Antibody design against a PepSY domain-containing protein

The target is a PepSY domain-containing protein from an Elusimicrobiota bacterium, possibly just one domain of it. The site lies mostly on its strands, with some helix and loop residues alongside.

Target sequence: MDVSDKAREVLAENTGFRMMRVSSVEKDEGFQNVEVDVLDDAAKPGGVVRTYKVAFDSAGALHGYSLVSYRLPRFRGETFRSRPCS

Starting antibody Fv: VH: QVQLVQSGAEVKKPGSSVKVSCKASGGSISNYTVGWVRQAPGQGLEWVGSVLPVFGTTNYARKFQGRVTITADKSSNIAYMELTSLRFEDTAVYYCARDLNYNLKGPIFSFSLDMGVWGQGTTVTVSS VL: QSALTQPPSASGSPGQSVTISCTGTYNDGGSNRPVSWYQQHAGKVPKLMIFELSKRPSGVPDRFSGSKSGNTASLTVSGLQAEDEADYYCSSFGSSPFAVVFGGGTKLTVL

Structure prediction before any mutation:
Amino acid sequence: MDVSDKAREVLAENTGFRMMRVSSVEKDEGFQNVEVDVLDDAAKPGGVVRTYKVAFDSAGALHGYSLVSYRLPRFRGETFRSRPCS
Amino acid sequence: QVQLVQSGAEVKKPGSSVKVSCKASGGSISNYTVGWVRQAPGQGLEWVGSVLPVFGTTNYARKFQGRVTITADKSSNIAYMELTSLRFEDTAVYYCARDLNYNLKGPIFSFSLDMGVWGQGTTVTVSS
Amino acid sequence: QSALTQPPSASGSPGQSVTISCTGTYNDGGSNRPVSWYQQHAGKVPKLMIFELSKRPSGVPDRFSGSKSGNTASLTVSGLQAEDEADYYCSSFGSSPFAVVFGGGTKLTVL
Repeated sequence: MDVSDKAREVLAENTGFRMMRVSSVEKDEGFQNVEVDVLDDAAKPGGVVRTYKVAFDSAGALHGYSLVSYRLPRFRGETFRSRPCS
Repeated sequence: QVQLVQSGAEVKKPGSSVKVSCKASGGSISNYTVGWVRQAPGQGLEWVGSVLPVFGTTNYARKFQGRVTITADKSSNIAYMELTSLRFEDTAVYYCARDLNYNLKGPIFSFSLDMGVWGQGTTVTVSS
Repeated sequence: QSALTQPPSASGSPGQSVTISCTGTYNDGGSNRPVSWYQQHAGKVPKLMIFELSKRPSGVPDRFSGSKSGNTASLTVSGLQAEDEADYYCSSFGSSPFAVVFGGGTKLTVL
């Protein structure tokens, strides 16, 4: 499972958000840092886009995740759909 | 309601070490970030570091890197901060704090910067 | 990029509104960085008043509100009361989203 799939899974299991998109993957000092945008459509009319940073250590173990920013959707219809493979 | 009770005041000599405890009651610390914040006399709040006990992961402010160790014992519900090579400038009140137990849809496991429950503070005085 | 700047003091008369600023709070692209505000009365432990820029924990009166304009988060205390006299600190994450930074603090005086 690649790090982007692991990050989405971590957030889905721990936040319940379903609409998400990986916006960056960076490797820094042995960590893999995955930024994931989620749509929080219950927060207010039109939703709120929240960005989480999910960090994995050099062994691939979860270090943690944190909310790093939030914003209004940039345009009407900015959505993220989680699609299971099948 | 979670309460955090810290160990008592300490007077230490320069070059020694101190270990402050932070015992939680009325709720667990396992799934919450426990942070340590200090305040020197007449000064502002300064973050020292944190631990997320469920993962055992720690983060330390750069100025304390190499001198601080933050741990948690999940079974006893106690977090600890140990600061070594003490200097006069380390004289401060040291607080433990647990993150706020809420996220609109979020889990207990996230690192949180929102310290909602605070211990009473532990005065550490470094003097010769 | 993570230093948070607050004025060292602010003041107001009872019943007025006072705003305390915290500069250094935005990300690239106009995204809001989570900001928290703490109140500390002399000799007391800090108390979380605002988190995620504008949300109030249970038990915090709605006369405490948080907002932003550009790179500056603001705490507004409306209907100022004598017990609001305290030090106020903003906080956010530092260069890492797993590290905390505090502003230098603002002493609010009620005249």

Antibody residues are marked heavy or light and numbered sequentially along each chain, not by an antibody scheme. All structures and outcomes come from comparing computer predictions, not from measurements. Each trial alters the parent, the best design so far.

Trial 1. Q: What follows from heavy F to H at position 109 and light F to L at position 98? A: Computed binding goes down, and the parent stays. Both CDR-H3 and CDR-L3 lose a phenyl ring, but neither design docks reliably, so contacts cannot explain the result.

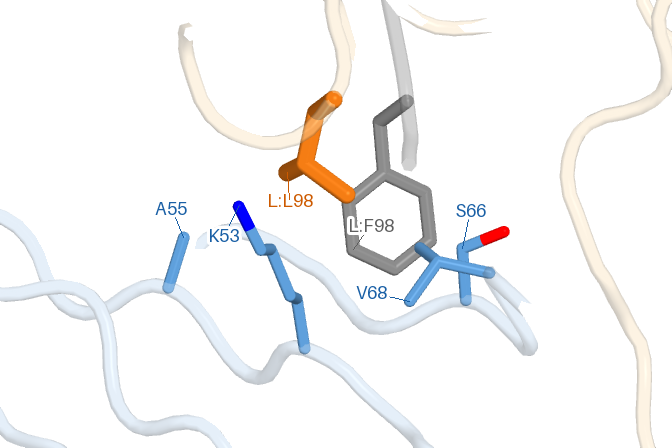
Light F to L at position 98 is overlaid near target K53, A55, S66 and V68, with the old side chain gray, the new orange and target residues blue. Each close-up shows one of several predicted models, with close polar atoms joined by dashes; some don't hold up in repeat predictions, and the text doesn't count them.

Trial 2. Q: What about heavy S to T at position 110 with light F to A at position 98? A: This pair is expected to reduce affinity and is dropped. It adds a methyl to CDR-H3 and strips a ring from CDR-L3, but again there is no dependable pose to interpret.

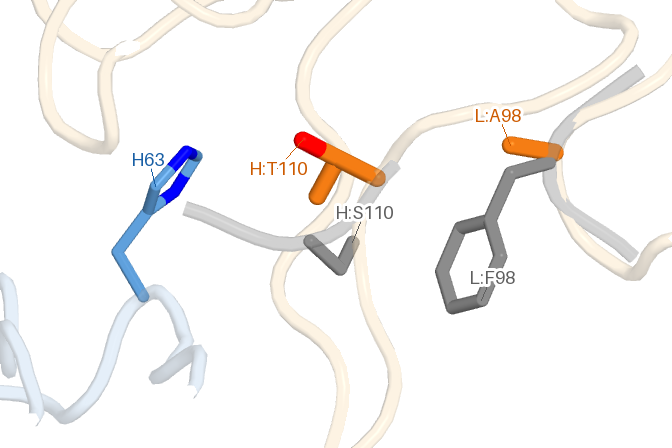
Light F to A at position 98 and heavy S to T at position 110 are overlaid near target H63.

Trial 3. Q: How do heavy I to G at position 108 and light P to L at position 34 fare? A: Computed binding goes up, and both are kept. A defined pose emerges, with the heavy G108 backbone hydrogen bonding to target N14. In CDR-L1, light L34 lies against target L67 through Y70 and pairs its backbone with V68. Leucine supplies the amide hydrogen that proline lacks, and glycine may let CDR-H3 bend, so either could contribute.

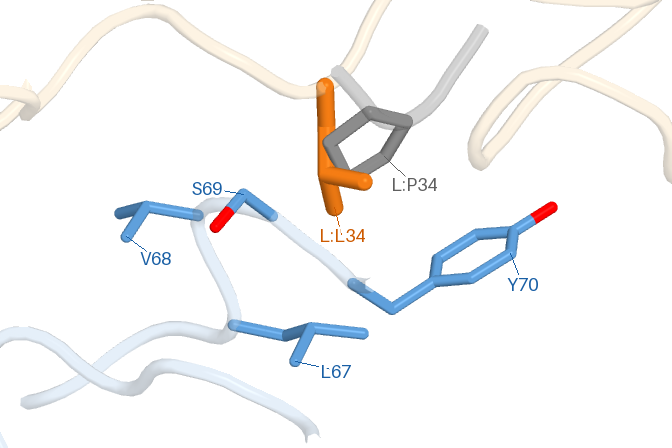
Light P to L at position 34 appears beside target L67 through Y70.

Trial 4. Q: What happens with heavy F to T at position 109 and heavy S to M at position 110? A: These changes are expected to enhance affinity and join the parent. Heavy 109 trades contact with target L62 and G64 for S66. The backbone hydrogen bond to target Y65 passes from heavy 109 to 110, where methionine covers G64 as well as the Y65 that serine touched. CDR-H3 may now fit the strand better. Light N32 and S96 also gain hydrogen bonds to target Y70 and E29, respectively, while light S54 loses one to Y70.

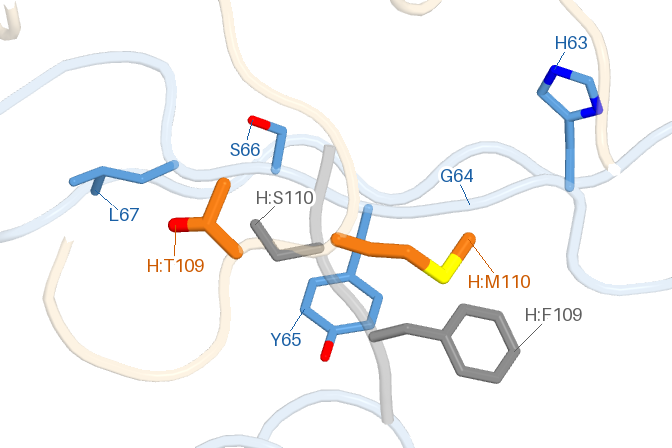
Heavy F to T at position 109 and S to M at position 110 are overlaid along target H63 through L67.

Trial 5. Q: And light G to Y at position 30 with light G to Q at position 94? A: Computed binding falls sharply, so both glycines stay. In the parent, light G30 grazes target R71 and light G94 grazes target K53; the variant has no reliable placement. Glycine may provide room or backbone shapes that these loops need.

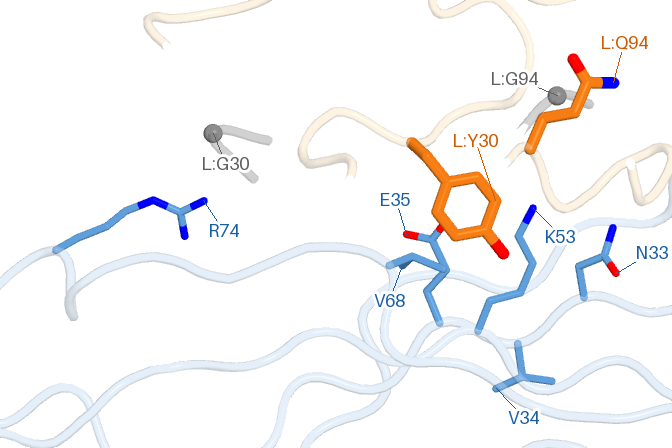
Light G to Y at position 30 and G to Q at position 94 are overlaid near target E35, K53, V68 and R74.

Trial 6. Q: What comes of heavy P to Y at position 107 and light G to R at position 94? A: They are expected to reduce affinity greatly and are discarded. Heavy P107 rests on target F17 and hydrogen bonds through its backbone to Y52, whereas the variant's pose is uncertain. Losing proline may loosen CDR-H3, or arginine may crowd and repel target K53.

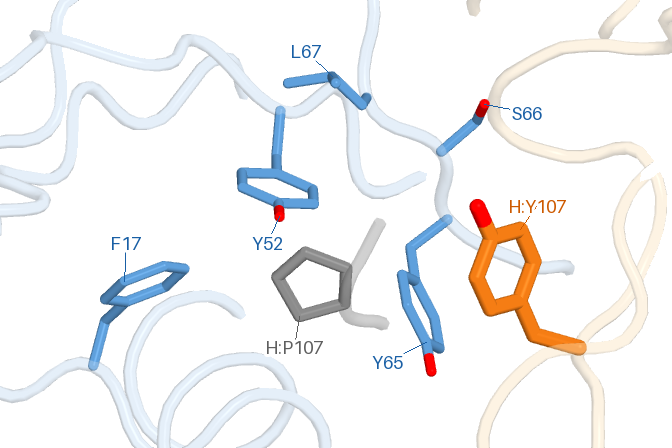
Heavy P to Y at position 107 is overlaid near target F17, Y52 and Y65.

Trial 7. Q: How about light S to R at position 31 and light L to W at position 53? A: Computed binding rises, making this the parent. In CDR-L2, tryptophan spans target S69 and Y70, where leucine reached only Y70. Light 31 shifts its glancing contact from target S69 to acidic E35. Broader packing and complementary charge may both help. Light N32 also moves its backbone bond from target Y70 to S69, and light R33 settles against V68.

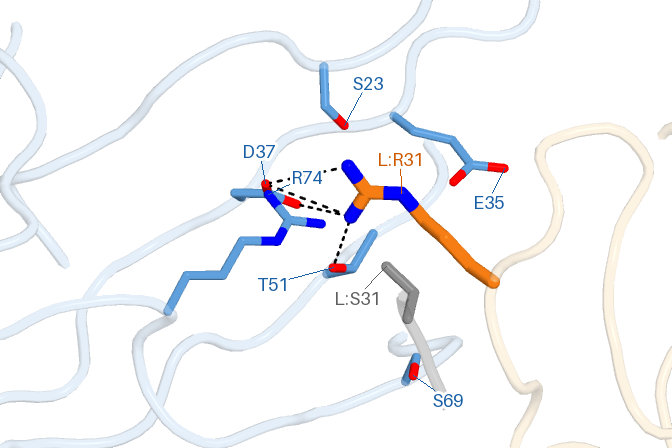
Light S to R at position 31 is drawn with target E35, D37, T51 and S69.

Trial 8. Q: What results from heavy T to F at position 109 and light L to P at position 34? A: Computed binding drops steeply, and neither reversal is kept. In this parent, heavy T109 and light L34 pair their backbones with target Y65 and V68, respectively; the variant cannot be placed reliably. Proline is the likelier cause, since heavy F109 allows a defined pose in trial 3.

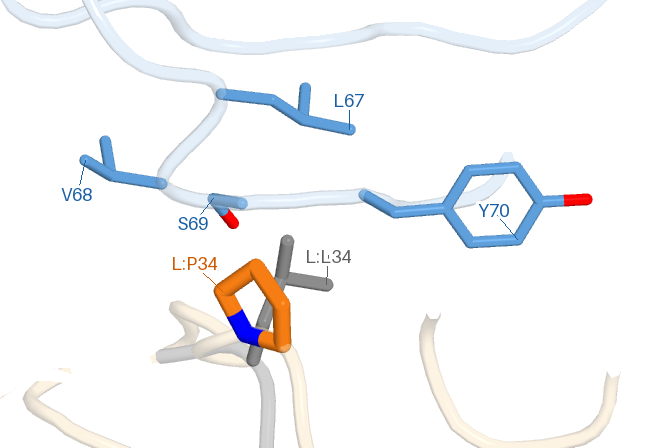
Light L to P at position 34 appears beside target L67 through Y70.

Trial 9. Q: What do heavy V to I at position 54 and light F to Y at position 93 do? A: They are expected to enhance affinity, and both carry forward. Light Y93 retains the contact with target V68 and adds a hydrogen bond to S66, plausibly through its new hydroxyl. Heavy 54, in CDR-H2, has no consistent contact either way, though an indirect effect is possible. Elsewhere, light D28 gains a salt bridge to target K53.

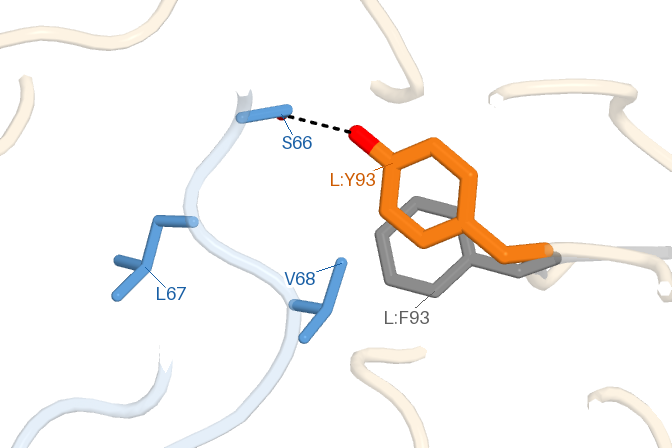
Light F to Y at position 93 is shown with target S66, L67 and V68.

Trial 10. Q: Where do heavy T to M at position 57 and light W to I at position 53 lead? A: Computed binding goes far down, and the parent stands. Heavy 57 stays peripheral, brushing target H63 and now L62. Light I53 touches target Y70 but loses S69, suggesting that a broad ring suits this spot better than a branched chain. The salt bridge from light D28 to target K53 also disappears.

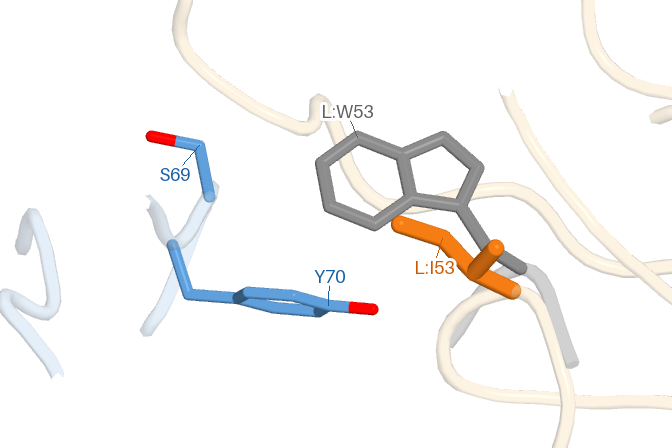
Light W to I at position 53 appears beside target S69 and Y70.

Trial 11. Q: What of heavy M to P at position 110 and heavy S to E at position 112? A: A large reduction in affinity is expected, so both are dropped. Proline, unable to donate a backbone hydrogen bond, loses methionine's pairing with target Y65 and most of its packing. Heavy E112 bonds to the target L67 backbone, where serine had no steady partner, but apparently cannot compensate. Heavy P107 also loses target F17 and Y52.

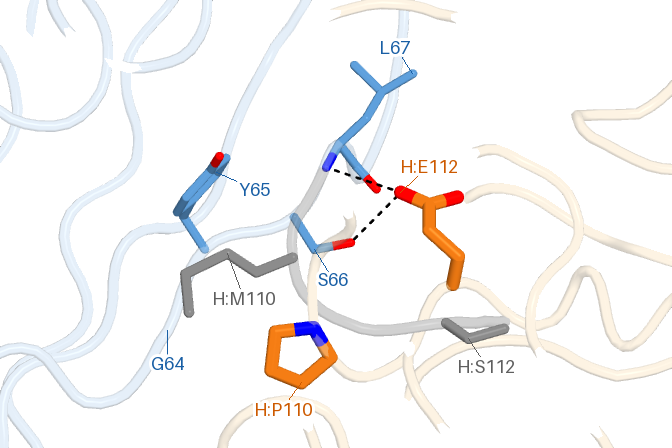
Heavy M to P at position 110 and S to E at position 112 are overlaid along target G64 through L67.

Trial 12. Q: How do light L to F at position 34 and light G to F at position 94 fare? A: Computed binding declines sharply, leaving the parent unchanged. No clear pose remains. A rigid ring may not fit where leucine meets target L67 through Y70, or where glycine skims K53.

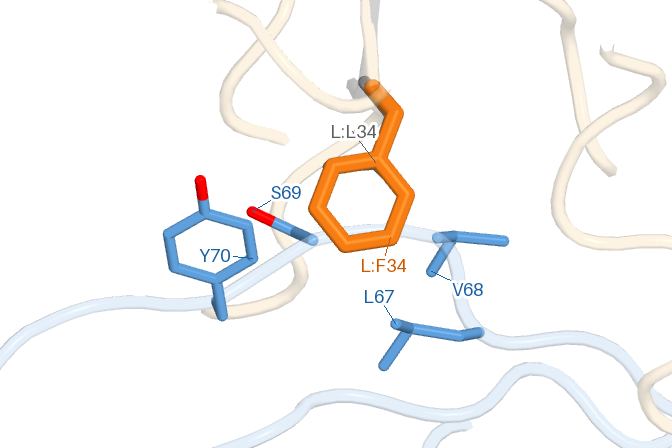
Light L to F at position 34 is overlaid beside target L67 through Y70.

Trial 13. Q: What follows from heavy F to Y at position 111 and light F to P at position 98? A: The pair is expected to reduce affinity severely and is set aside. Heavy F111 touches target G64 and bonds through its backbone to S66, while light F98 covers target K53, A55 and H63 through S66. The variant docks unreliably, perhaps from losing that ring or burying a hydroxyl.

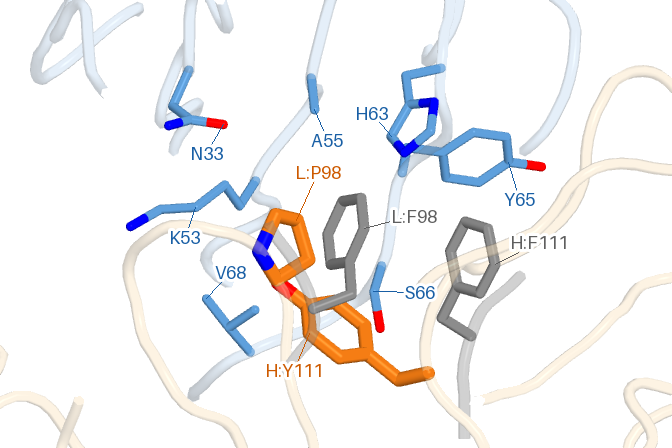
Light F to P at position 98 and heavy F to Y at position 111 appear with target K53, A55, H63, Y65 and S66.

Trial 14. Q: And light R to N at position 33 with light F to V at position 98? A: Computed binding goes down steeply; neither change survives. The pose becomes uncertain. Neutral asparagine cannot reproduce arginine's salt bridge with target E35, and valine is probably too small for phenylalanine's patch. Either loss could be responsible.

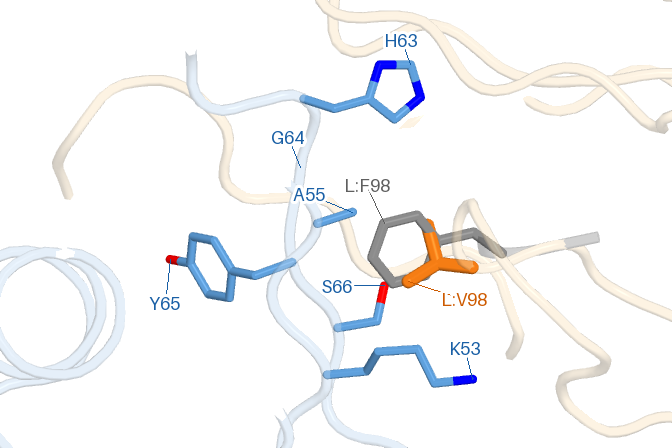
Light F to V at position 98 is drawn with target K53, A55 and H63 through S66.

Trial 15. Q: What happens with light L to Q at position 34 and light S to D at position 95? A: They are expected to reduce affinity greatly, and the parent is retained. The variant has no trustworthy pose. Polar glutamine may pack poorly along target L67 through Y70, while aspartate brings a negative charge to where serine grazes target D28 as well as K53.

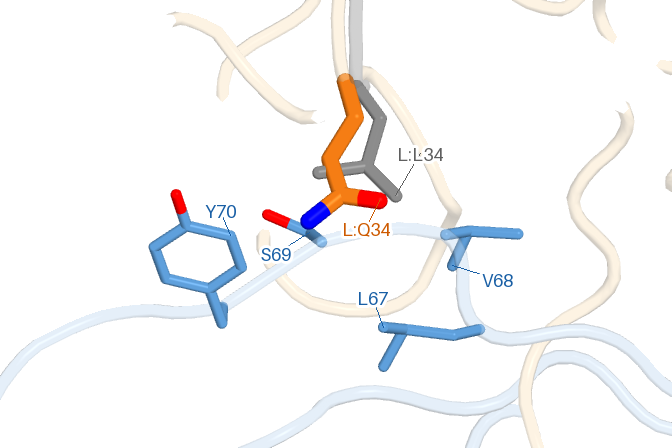
Light L to Q at position 34 is overlaid beside target L67 through Y70.

The best design comes from trial 9, with a confidently modelled interface and computed binding far above the start. It carries heavy I54, G108, T109 and M110, and light R31, L34, W53 and Y93.

Final sequence: VH: QVQLVQSGAEVKKPGSSVKVSCKASGGSISNYTVGWVRQAPGQGLEWVGSVLPIFGTTNYARKFQGRVTITADKSSNIAYMELTSLRFEDTAVYYCARDLNYNLKGPGTMFSLDMGVWGQGTTVTVSS VL: QSALTQPPSASGSPGQSVTISCTGTYNDGGRNRLVSWYQQHAGKVPKLMIFEWSKRPSGVPDRFSGSKSGNTASLTVSGLQAEDEADYYCSSYGSSPFAVVFGGGTKLTVL

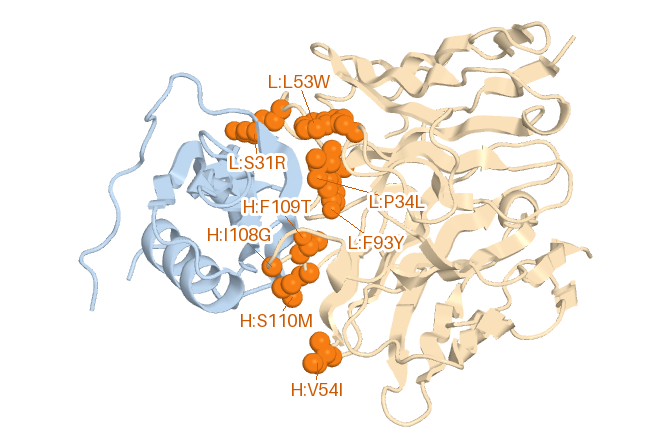
The final complex shows the target in pale blue, the binder in pale orange and side chains that differ from the start as orange spheres.

The predictions favor a binder that follows target H63 through Y70, combining backbone pairing with nonpolar packing. Heavy M110 and light L34 do both, at target Y65 and V68. Aromatic side chains at light 53, 93 and 98 and heavy 111 cover this stretch, with light Y93 also hydrogen bonding to target S66, while heavy P107 meets target F17.

Around that core, the models favor complementary charges: light R31 and R33 with target E35, light D28 with target K53, and heavy R62 with target E29. They disfavor proline at heavy 110, replacing leucine at light 34, losing the rings at light 53 or 98, and enlarging light G94. Because every trial pairs two changes, each single-position preference remains an inference.